The starting design is a 118-residue nanobody set against a ChsH2 C-terminal OB-fold domain-containing protein from Actinomycetes.

Target: MVGKVARDAATAEFFDGTARGELLLRRCHDGHLSSPYATACETCAAADLTATPAKGGGTVVSHAAAHRRDGTTLPLVIVELDEGPWWWSCVVGAEPHEVTTGARVRLHHERADGGSEAVPVFRLVAA

Starting binder: QVQLVETGGGLVQAGGSLRLSCATSGFDFRGLDRGWYRQAPGKERELVASIDSRGNANYADSVKGRFTISRDNAKNTISLEMNSLKPDDTAVYYCNIGFGYGIEFENWGQGTQVTVSS

Predicted complex (target, then binder):
């Protein structure tokens, strides 16, 4: 059973991005890209960060199967985005055995229901 | 395979304290949100406390000031310290894993019963 996703003040900008089909990364003045939750640049520690959308491509660097109560499984992944930051998520539309380290993925957004925020997930890129 | 195991529940008198623990294995959970949910008989499951990958915690209003969530990424555990317990806190408590932006897995453990007598 999955709980509903609701924004708060700290996540509002992130979910505005997902509503547009984006995953907002954080960019410093030197152009380094950091994960969406960064409050300081992960490379140089600069605090002035602006939002920039990820392009959506990435590579699976780690994966595991999560077993649900209904007997189904969900591939958990750590994805290295082409821009460099790692992002924890899952792969939809694939079975766990189809997901391998090094697999290419592309950003996709899903909602649990009509009242929920859009959440960033991945799909395998066809070979 | 991802696994979660809740421990630390029990029977306690009102005003007492308990510490719940959740052991998690099978993945690197450092970038994930973690949380405690509870469900009393006849009620919907509710979020009690959450903690994000950076260590920022959030609490349901009904437990704020009484409960403390913490995480230990080296041990892949989270804990819930529960003080000043009330009969209304009686429930089965579940830990979970989530992505910090809204995917919660239904890979709940068996839960641990907390019973607070008046």
């Amino acid at each position: 059973m999955v709980g509903k996703v609701a924004r708060d003040a700290a996540t509002a900008e992130f979910f505005d991005g997902t509503a547009r089909g984006e995953l907002l990364l954080r960019r410093c003045h030197d152009g380094h890209l950091s994960s969406p939750y960064a409050t300081a640049c992960e490379t140089c520690a600069a605090a002035d960060l602006t939002a920039t959308p990820a392009k959506g491509g990435g590579t699976v660097v780690s994966h595991a199967a999560a077993h649900r109560r209904d007997g189904t499984t969900l591939p958990l992944v750590i994805v290295e985005l082409d821009e460099g930051p790692w992002w924890w998520s899952c792969v939809v539309g694939a079975e766990p055995h189809e997901v391998t380290t090094g697999a290419r993925v592309r950003l996709h957004h899903e909602r649990a229901d009509g009242g929920s925020e859009a959440v960033p997930v991945f799909r395998l890129v066809a070979a | 395979q991802v696994q979660l195991v809740e421990t630390g529940g029990g029977l306690v008198q009102a005003g007492g304290s308990l510490r719940l623990s959740c052991a998690t294995s099978g993945f690197d959970f450092r970038g994930l949100d973690r949380g405690w949910y509870r469900q009393a008989p006849g009620k919907e499951r509710e979020l009690v406390a959450s903690i994000d990958s950076r260590g920022n915690a959030n609490y349901a209003d009904s437990v704020k000031g009484r409960f403390t969530i913490s995480r230990d990424n080296a041990k892949n555990t989270i804990s819930l310290e529960m003080n000043s317990l009330k009969p209304d806190d009686t429930a089965v408590y579940y830990c979970n894993i989530g992505f910090g932006y809204g995917i919660e897995f239904e890979n709940w453990g068996q839960g641990t019963q907390v019973t607070v007598s008046s």

The binder's CDR1 lies on target strands around A64, L76 and W88. Its CDR2 touches the target's Y37 loop, and CDR3 stretches from target F14 and F15 to R69. Numbering is sequential along each chain. All structures and binding effects here are predictions and may be mistaken. Each variant mutates the template, the best binder so far.

## Variant 1: D28L, F105H

In CDR1, D28 touches target I78 and hydrogen-bonds through its backbone to W88. In CDR3, F105 lies against target A66, L74 and L76. Per the model, the pair probably lowers affinity sharply. No reliable pose emerges, so neither mutation can be singled out.

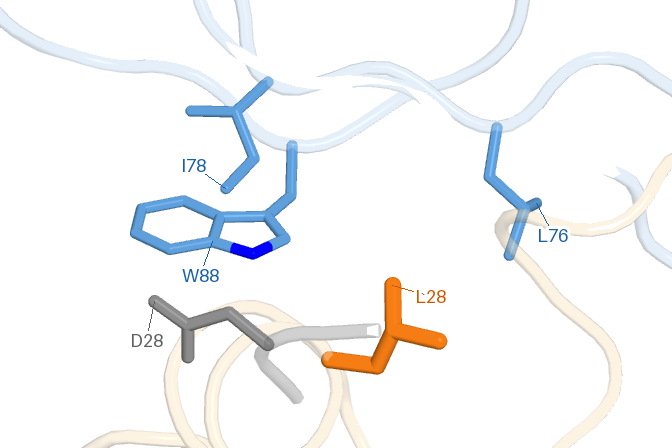
D28L overlaid on the template's pose near target L76, I78 and W88, with the old side chain gray, the new orange and target residues blue. The close-ups each come from a single predicted structure, whose polar contacts are dashed; some don't hold up in repeat predictions, and the text doesn't count them.

## Variant 2: F27Y, F105Y

CDR1's F27 nestles among target S62, H63, A64, L76, V77, I78 and W88, while F105 covers the neighboring patch. The prediction is a large regression, with no dependable pose. The added hydroxyls may suit these mostly nonpolar surfaces poorly.

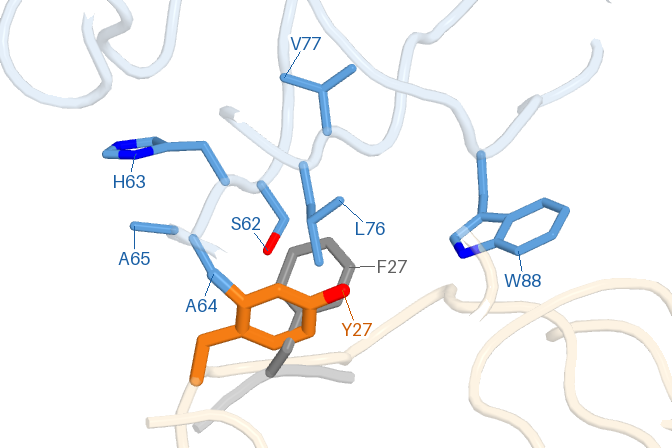
F27Y with target S62 to A65, L76, V77 and W88.

## Variant 3: D28V, G31F

Both CDR1 positions border target W88, which G31 only grazes. Under these mutations, predicted binding is much worse. The model cannot place the binder with confidence, leaving the cause unclear.

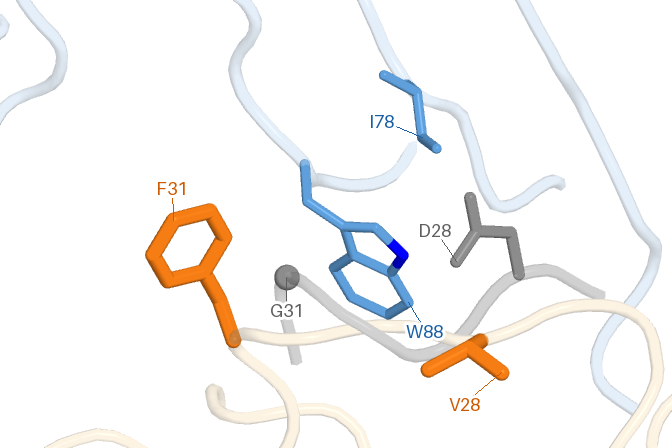
D28V and G31F near target I78 and W88.

## Variant 4: D28G

This mutation alone removes the side chain beside target I78. Affinity probably drops steeply, and the computed pose is uncertain. Glycine can still form a backbone hydrogen bond, so aspartate may matter for holding CDR1 in shape.

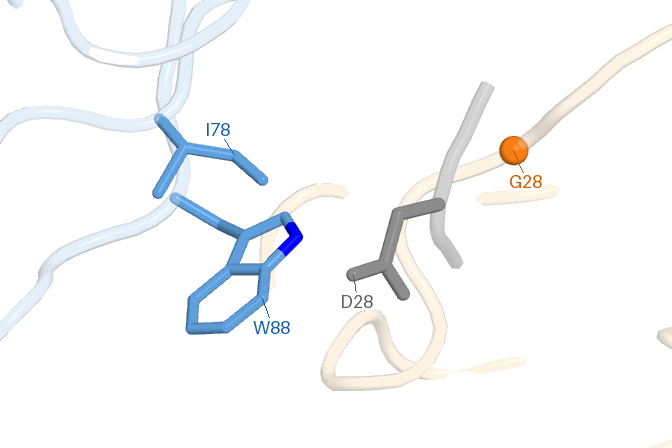
D28G overlaid on the template's pose near target I78 and W88.

## Variant 5: R54T, Y101N

CDR2's R54 rests on target Y37 and hydrogen-bonds to its backbone. CDR3's Y101 meets target F14, F15 and Y37. The variant is predicted to fall far behind the template and lacks a credible pose. Two shorter side chains plausibly leave this aromatic cluster uncovered.

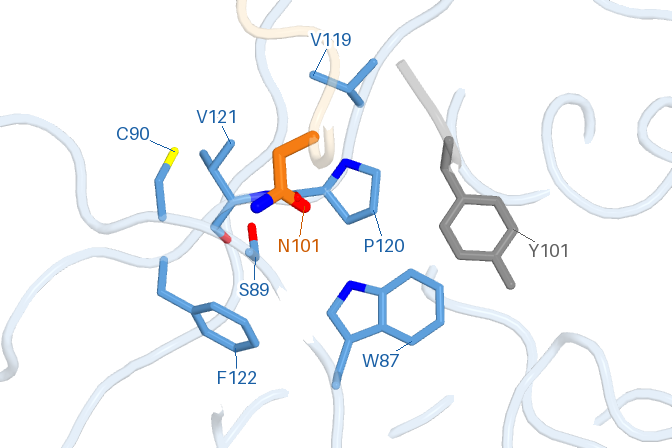
Y101N overlaid on the template's pose near target W87, S89, C90 and V119 to F122.

## Variant 6: Y101F, F105I

Y101 sits in the target's aromatic cluster, and F105 on target A66, L74 and L76. With both mutated, predicted binding is better, and this becomes the template. F101 adds target T11, P36 and W87 and a backbone hydrogen bond to Y37, while I105 keeps only L76. The ring may seat more fully, but either mutation could be responsible.

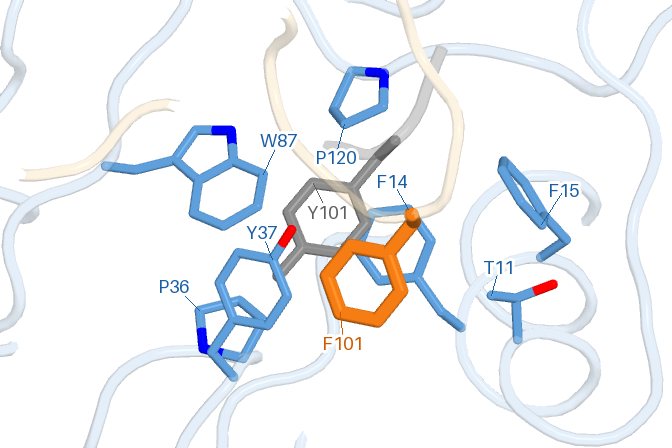
Y101F among target T11, F14, F15, P36, Y37, W87 and P120.

## Variant 7: F27E, G100D

F27 fills its site on the target strands, and CDR3's G100 now just brushes target Y37. Per the model, these mutations probably weaken binding greatly. D100 reaches Y37, but E27 has no lasting contact, likely because a carboxylate fits poorly among nonpolar side chains.

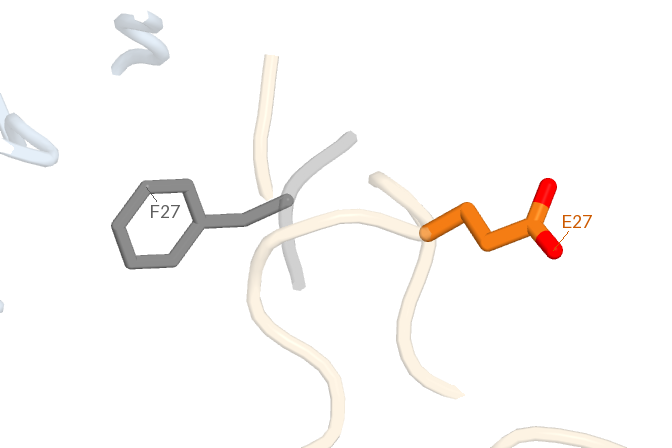
F27E, with the old binder overlaid on the new pose and no target residue close enough to draw.

## Variant 8: G100P, E106D

G100 skims target Y37, and E106, also in CDR3, touches target G3. The prediction is an improvement, and both mutations enter the template. P100 presses against target Y37 and W87, while D106 forms a salt bridge and a backbone hydrogen bond with target R69. Proline may stiffen the loop as aspartate pairs with the positive charge, though their contributions cannot be separated.

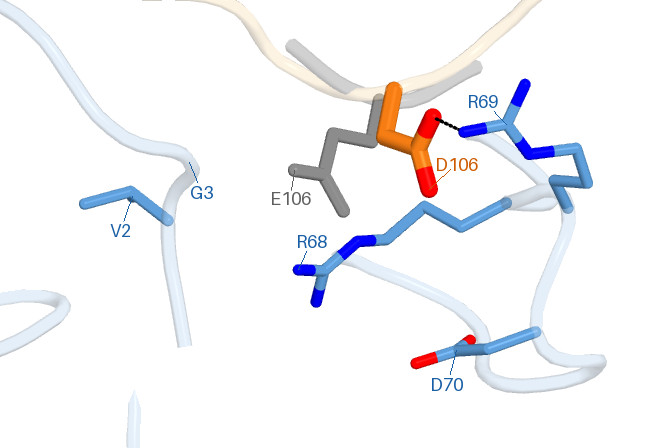
E106D near target V2, G3, R68, R69 and D70.

## Variant 9: F27W, D52I

F27 occupies the site around target A64 and L76, and CDR2's D52 touches target Y37. Under this pair, predicted binding is worse. W27 stays in place and hydrogen-bonds to target S62, but I52 leaves Y37, and D106 loses its backbone bond to target R69. Either the larger ring or the CDR2 change could be the cost.

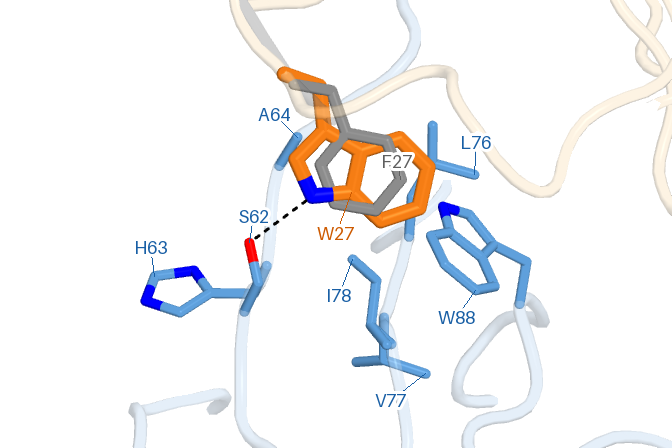
F27W among target S62, H63, A64, L76, V77, I78 and W88.

## Variant 10: G26R, F27Y

In CDR1, G26 has marginal contact with target A64, next to F27's site. The model expects a steep loss of affinity. R26 hydrogen-bonds to target S62 and the H63 backbone, but Y27 comes away from the target. The new bonds apparently cannot replace the packed ring.

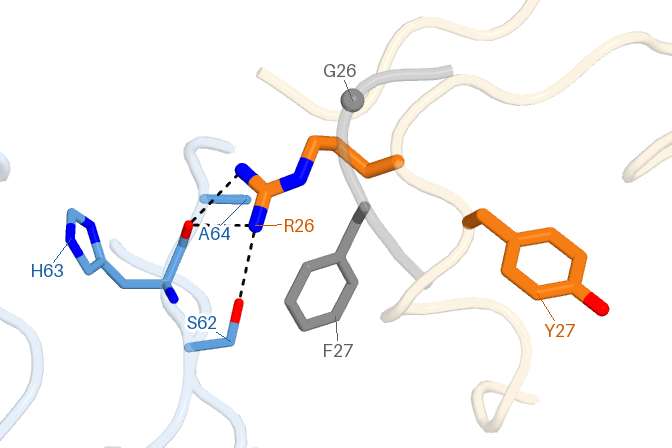
G26R and F27Y near target S62, H63 and A64, with the old binder overlaid on the new pose.

## Variant 11: F101I

F101 contacts target T11, F14, F15, P36, Y37 and W87. Isoleucine here is a large predicted regression. It loses T11, P36 and the backbone bond to Y37, and the binder shifts. The pocket seems to need a broad ring as well as hydrophobicity.

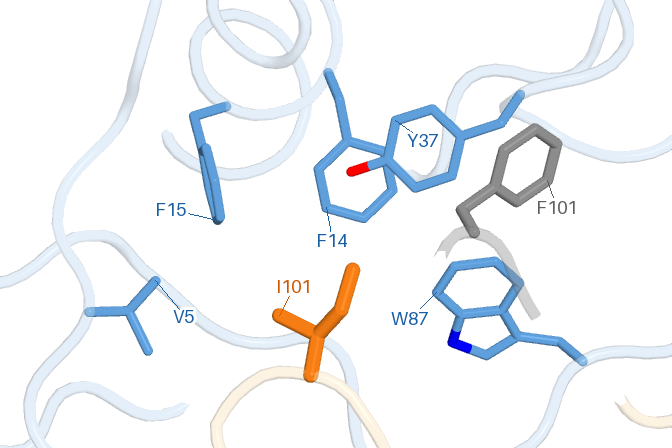
F101I near target V5, F14, F15, Y37 and W87, with the old binder overlaid on the new pose.

## Variant 12: G31R, D106Y

G31 sits at the edge of target W88, and D106 pairs with target R69. With these mutations, computed binding is far worse. The pose moves, R31 only skims target W86 and W88, and Y106 finds no stable partner. The lost salt bridge is one plausible cause.

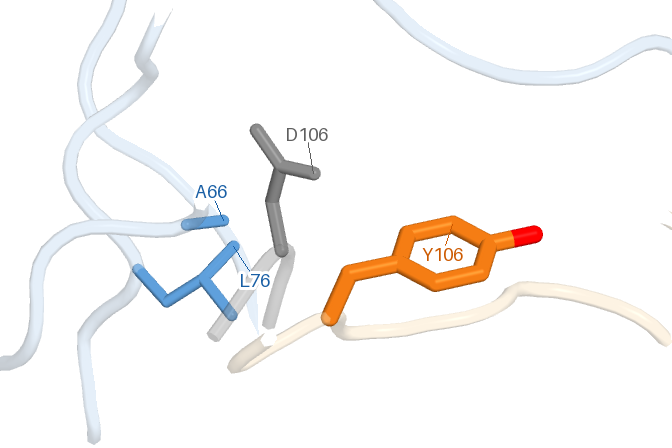
D106Y near target A66 and L76, with the old binder overlaid on the new pose.

## Variant 13: G31V, F99K

G31 hardly meets target W88, whereas CDR3's F99 lies against target V2, L74, L76, S89 and C90. The pair probably cuts affinity heavily, and the model settles on no trustworthy pose. Burying lysine's charge would be costly, though valine may also contribute.

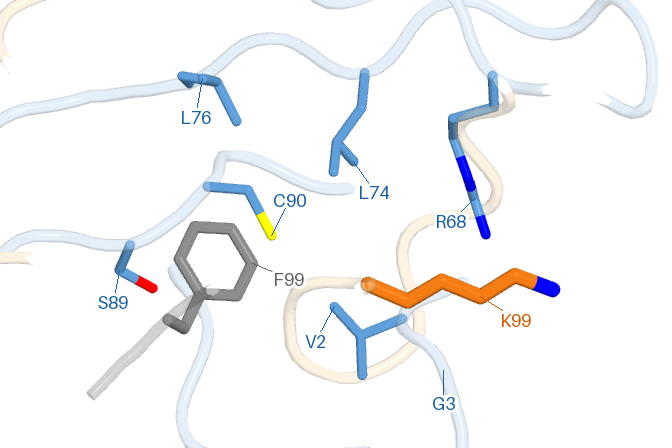
F99K overlaid on the template's pose near target V2, G3, R68, L74, L76, S89 and C90.

## Variant 14: F101Y

This restores the hydroxyl on the ring beside target F14, F15 and Y37. Predicted affinity is about level with the template, which is retained. Y101 touches the same residues, without the backbone bond to Y37. Either ring seems acceptable, hinting that variant 6 owed something to F105I.

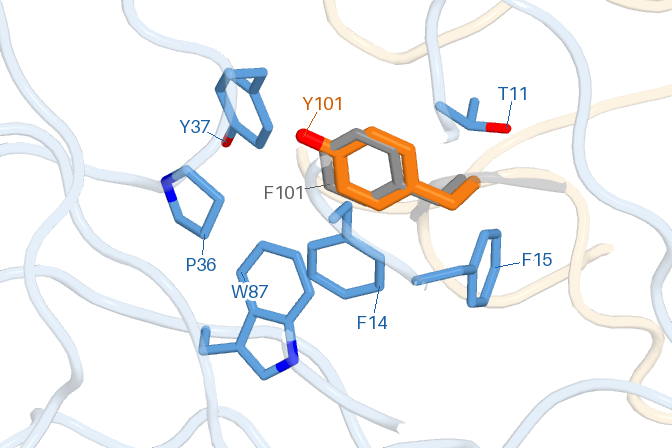
F101Y among target T11, F14, F15, P36, Y37 and W87.

## Variant 15: N107V

Near the end of CDR3, N107 hydrogen-bonds to the backbone of target H67. Under N107V, predicted binding is much better, and the mutation joins the template. V107 rests against target A66 and R68, I103 gains target G3, and E104 gains a backbone bond to target K4. Valine favors extended backbones, so it may steady the loop while adding nonpolar contact.

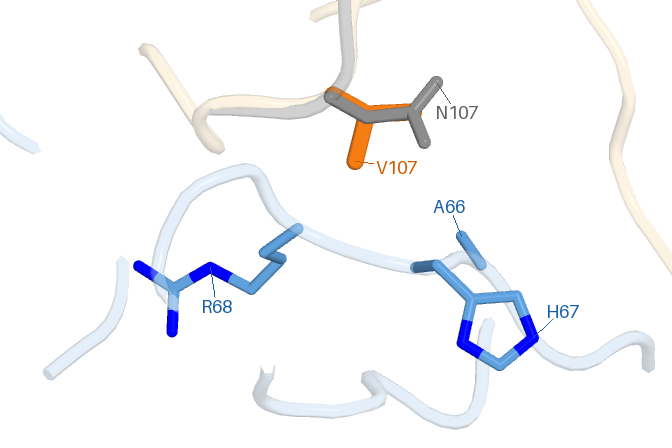
N107V beside target A66, H67 and R68.

## Variant 16: I103R

CDR3's I103 lies among target G3, V5, F15 and V119. Per the model, arginine probably lowers affinity. It keeps only V5 and V119, and neighboring E104 loses its backbone bonds to target G3 and K4. A long, charged side chain likely disturbs this nonpolar site.

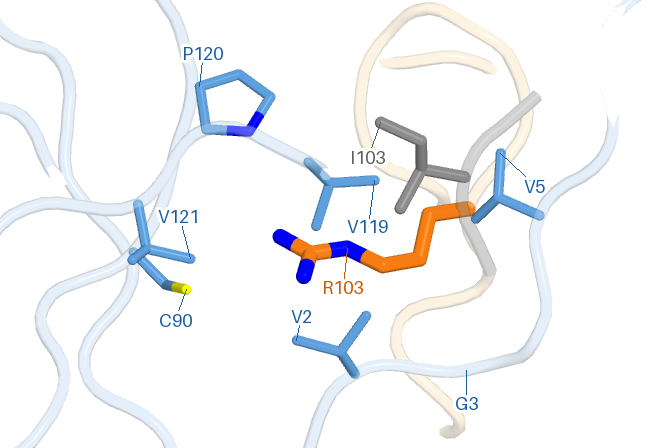
I103R near target V2, G3, V5, C90 and V119 to V121.

## Variant 17: L32K, S53I

CDR1's L32 leans on target W88, and CDR2's S53 lightly touches target Y37. The prediction is a major step back. K32 still meets W88 and I53 settles against Y37, but D28 loses its hold on target I78 and W88. This suggests that CDR1 is unsettled, by one mutation or both.

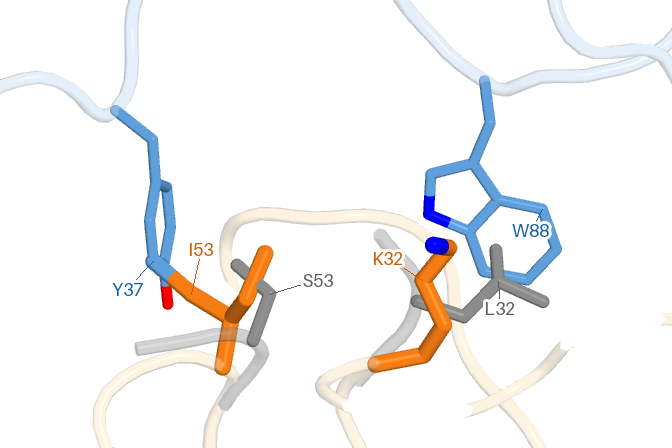
L32K and S53I beside target Y37 and W88.

## Variant 18: E104D, D106T

E104 makes backbone bonds to target G3 and K4, and D106 a salt bridge to target R69. With both replaced, binding is expected to be worse. D104 lets go of K4. T106 keeps its backbone bond to R69 and hydrogen-bonds to target R68, but the salt bridge disappears. Either loss could explain the decline.

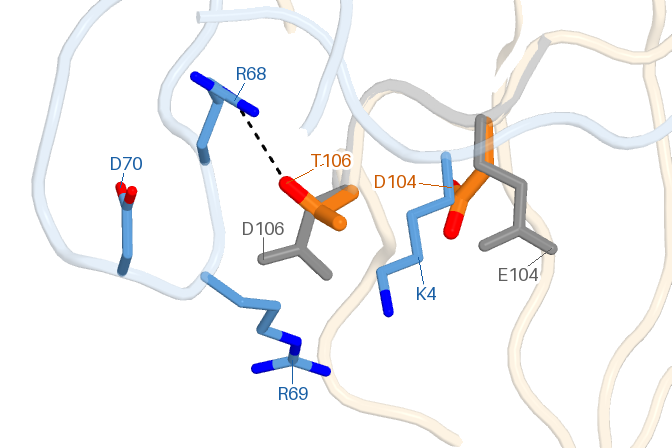
E104D and D106T near target K4, R68, R69 and D70.

## What the target wants

The best design is variant 15, carrying G100P, Y101F, F105I, E106D and N107V. It has a confidently modelled interface and is predicted to bind far better than the start.

Final binder: QVQLVETGGGLVQAGGSLRLSCATSGFDFRGLDRGWYRQAPGKERELVASIDSRGNANYADSVKGRFTISRDNAKNTISLEMNSLKPDDTAVYYCNIGFPFGIEIDVWGQGTQVTVSS

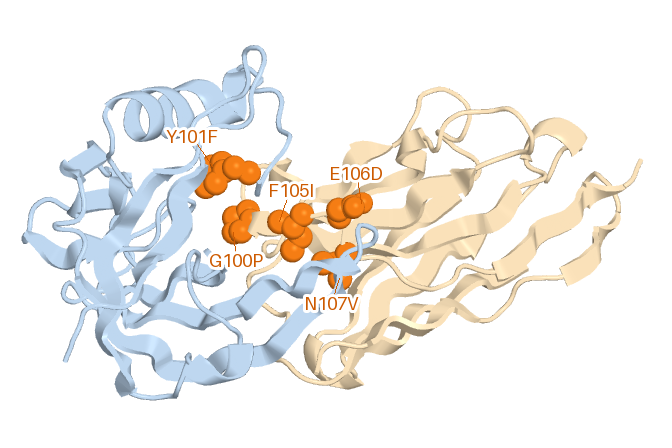
The final complex, with the target pale blue, the binder pale orange and side chains that differ from the start as orange spheres.

The predictions favor three aromatic anchors on the binder: F27 on the target strands around A64 and L76, F99 beside target L76 and C90, and phenylalanine or tyrosine at 101 among target F14, F15 and Y37. They favor compact nonpolar CDR3 residues around these, most clearly I103 and V107, with P100 and I105 supported only in paired mutations. Among polar residues, they favor keeping D28 beside target I78 and W88, E104 along target G3 and K4, and D106 opposite target R69.

They argue against charge at the nonpolar positions 27, 99 and 103, against losing the ring at 101, and against replacing D28. Every variant that changes F27 or enlarges G31 is also predicted to bind worse, although each carries a second mutation.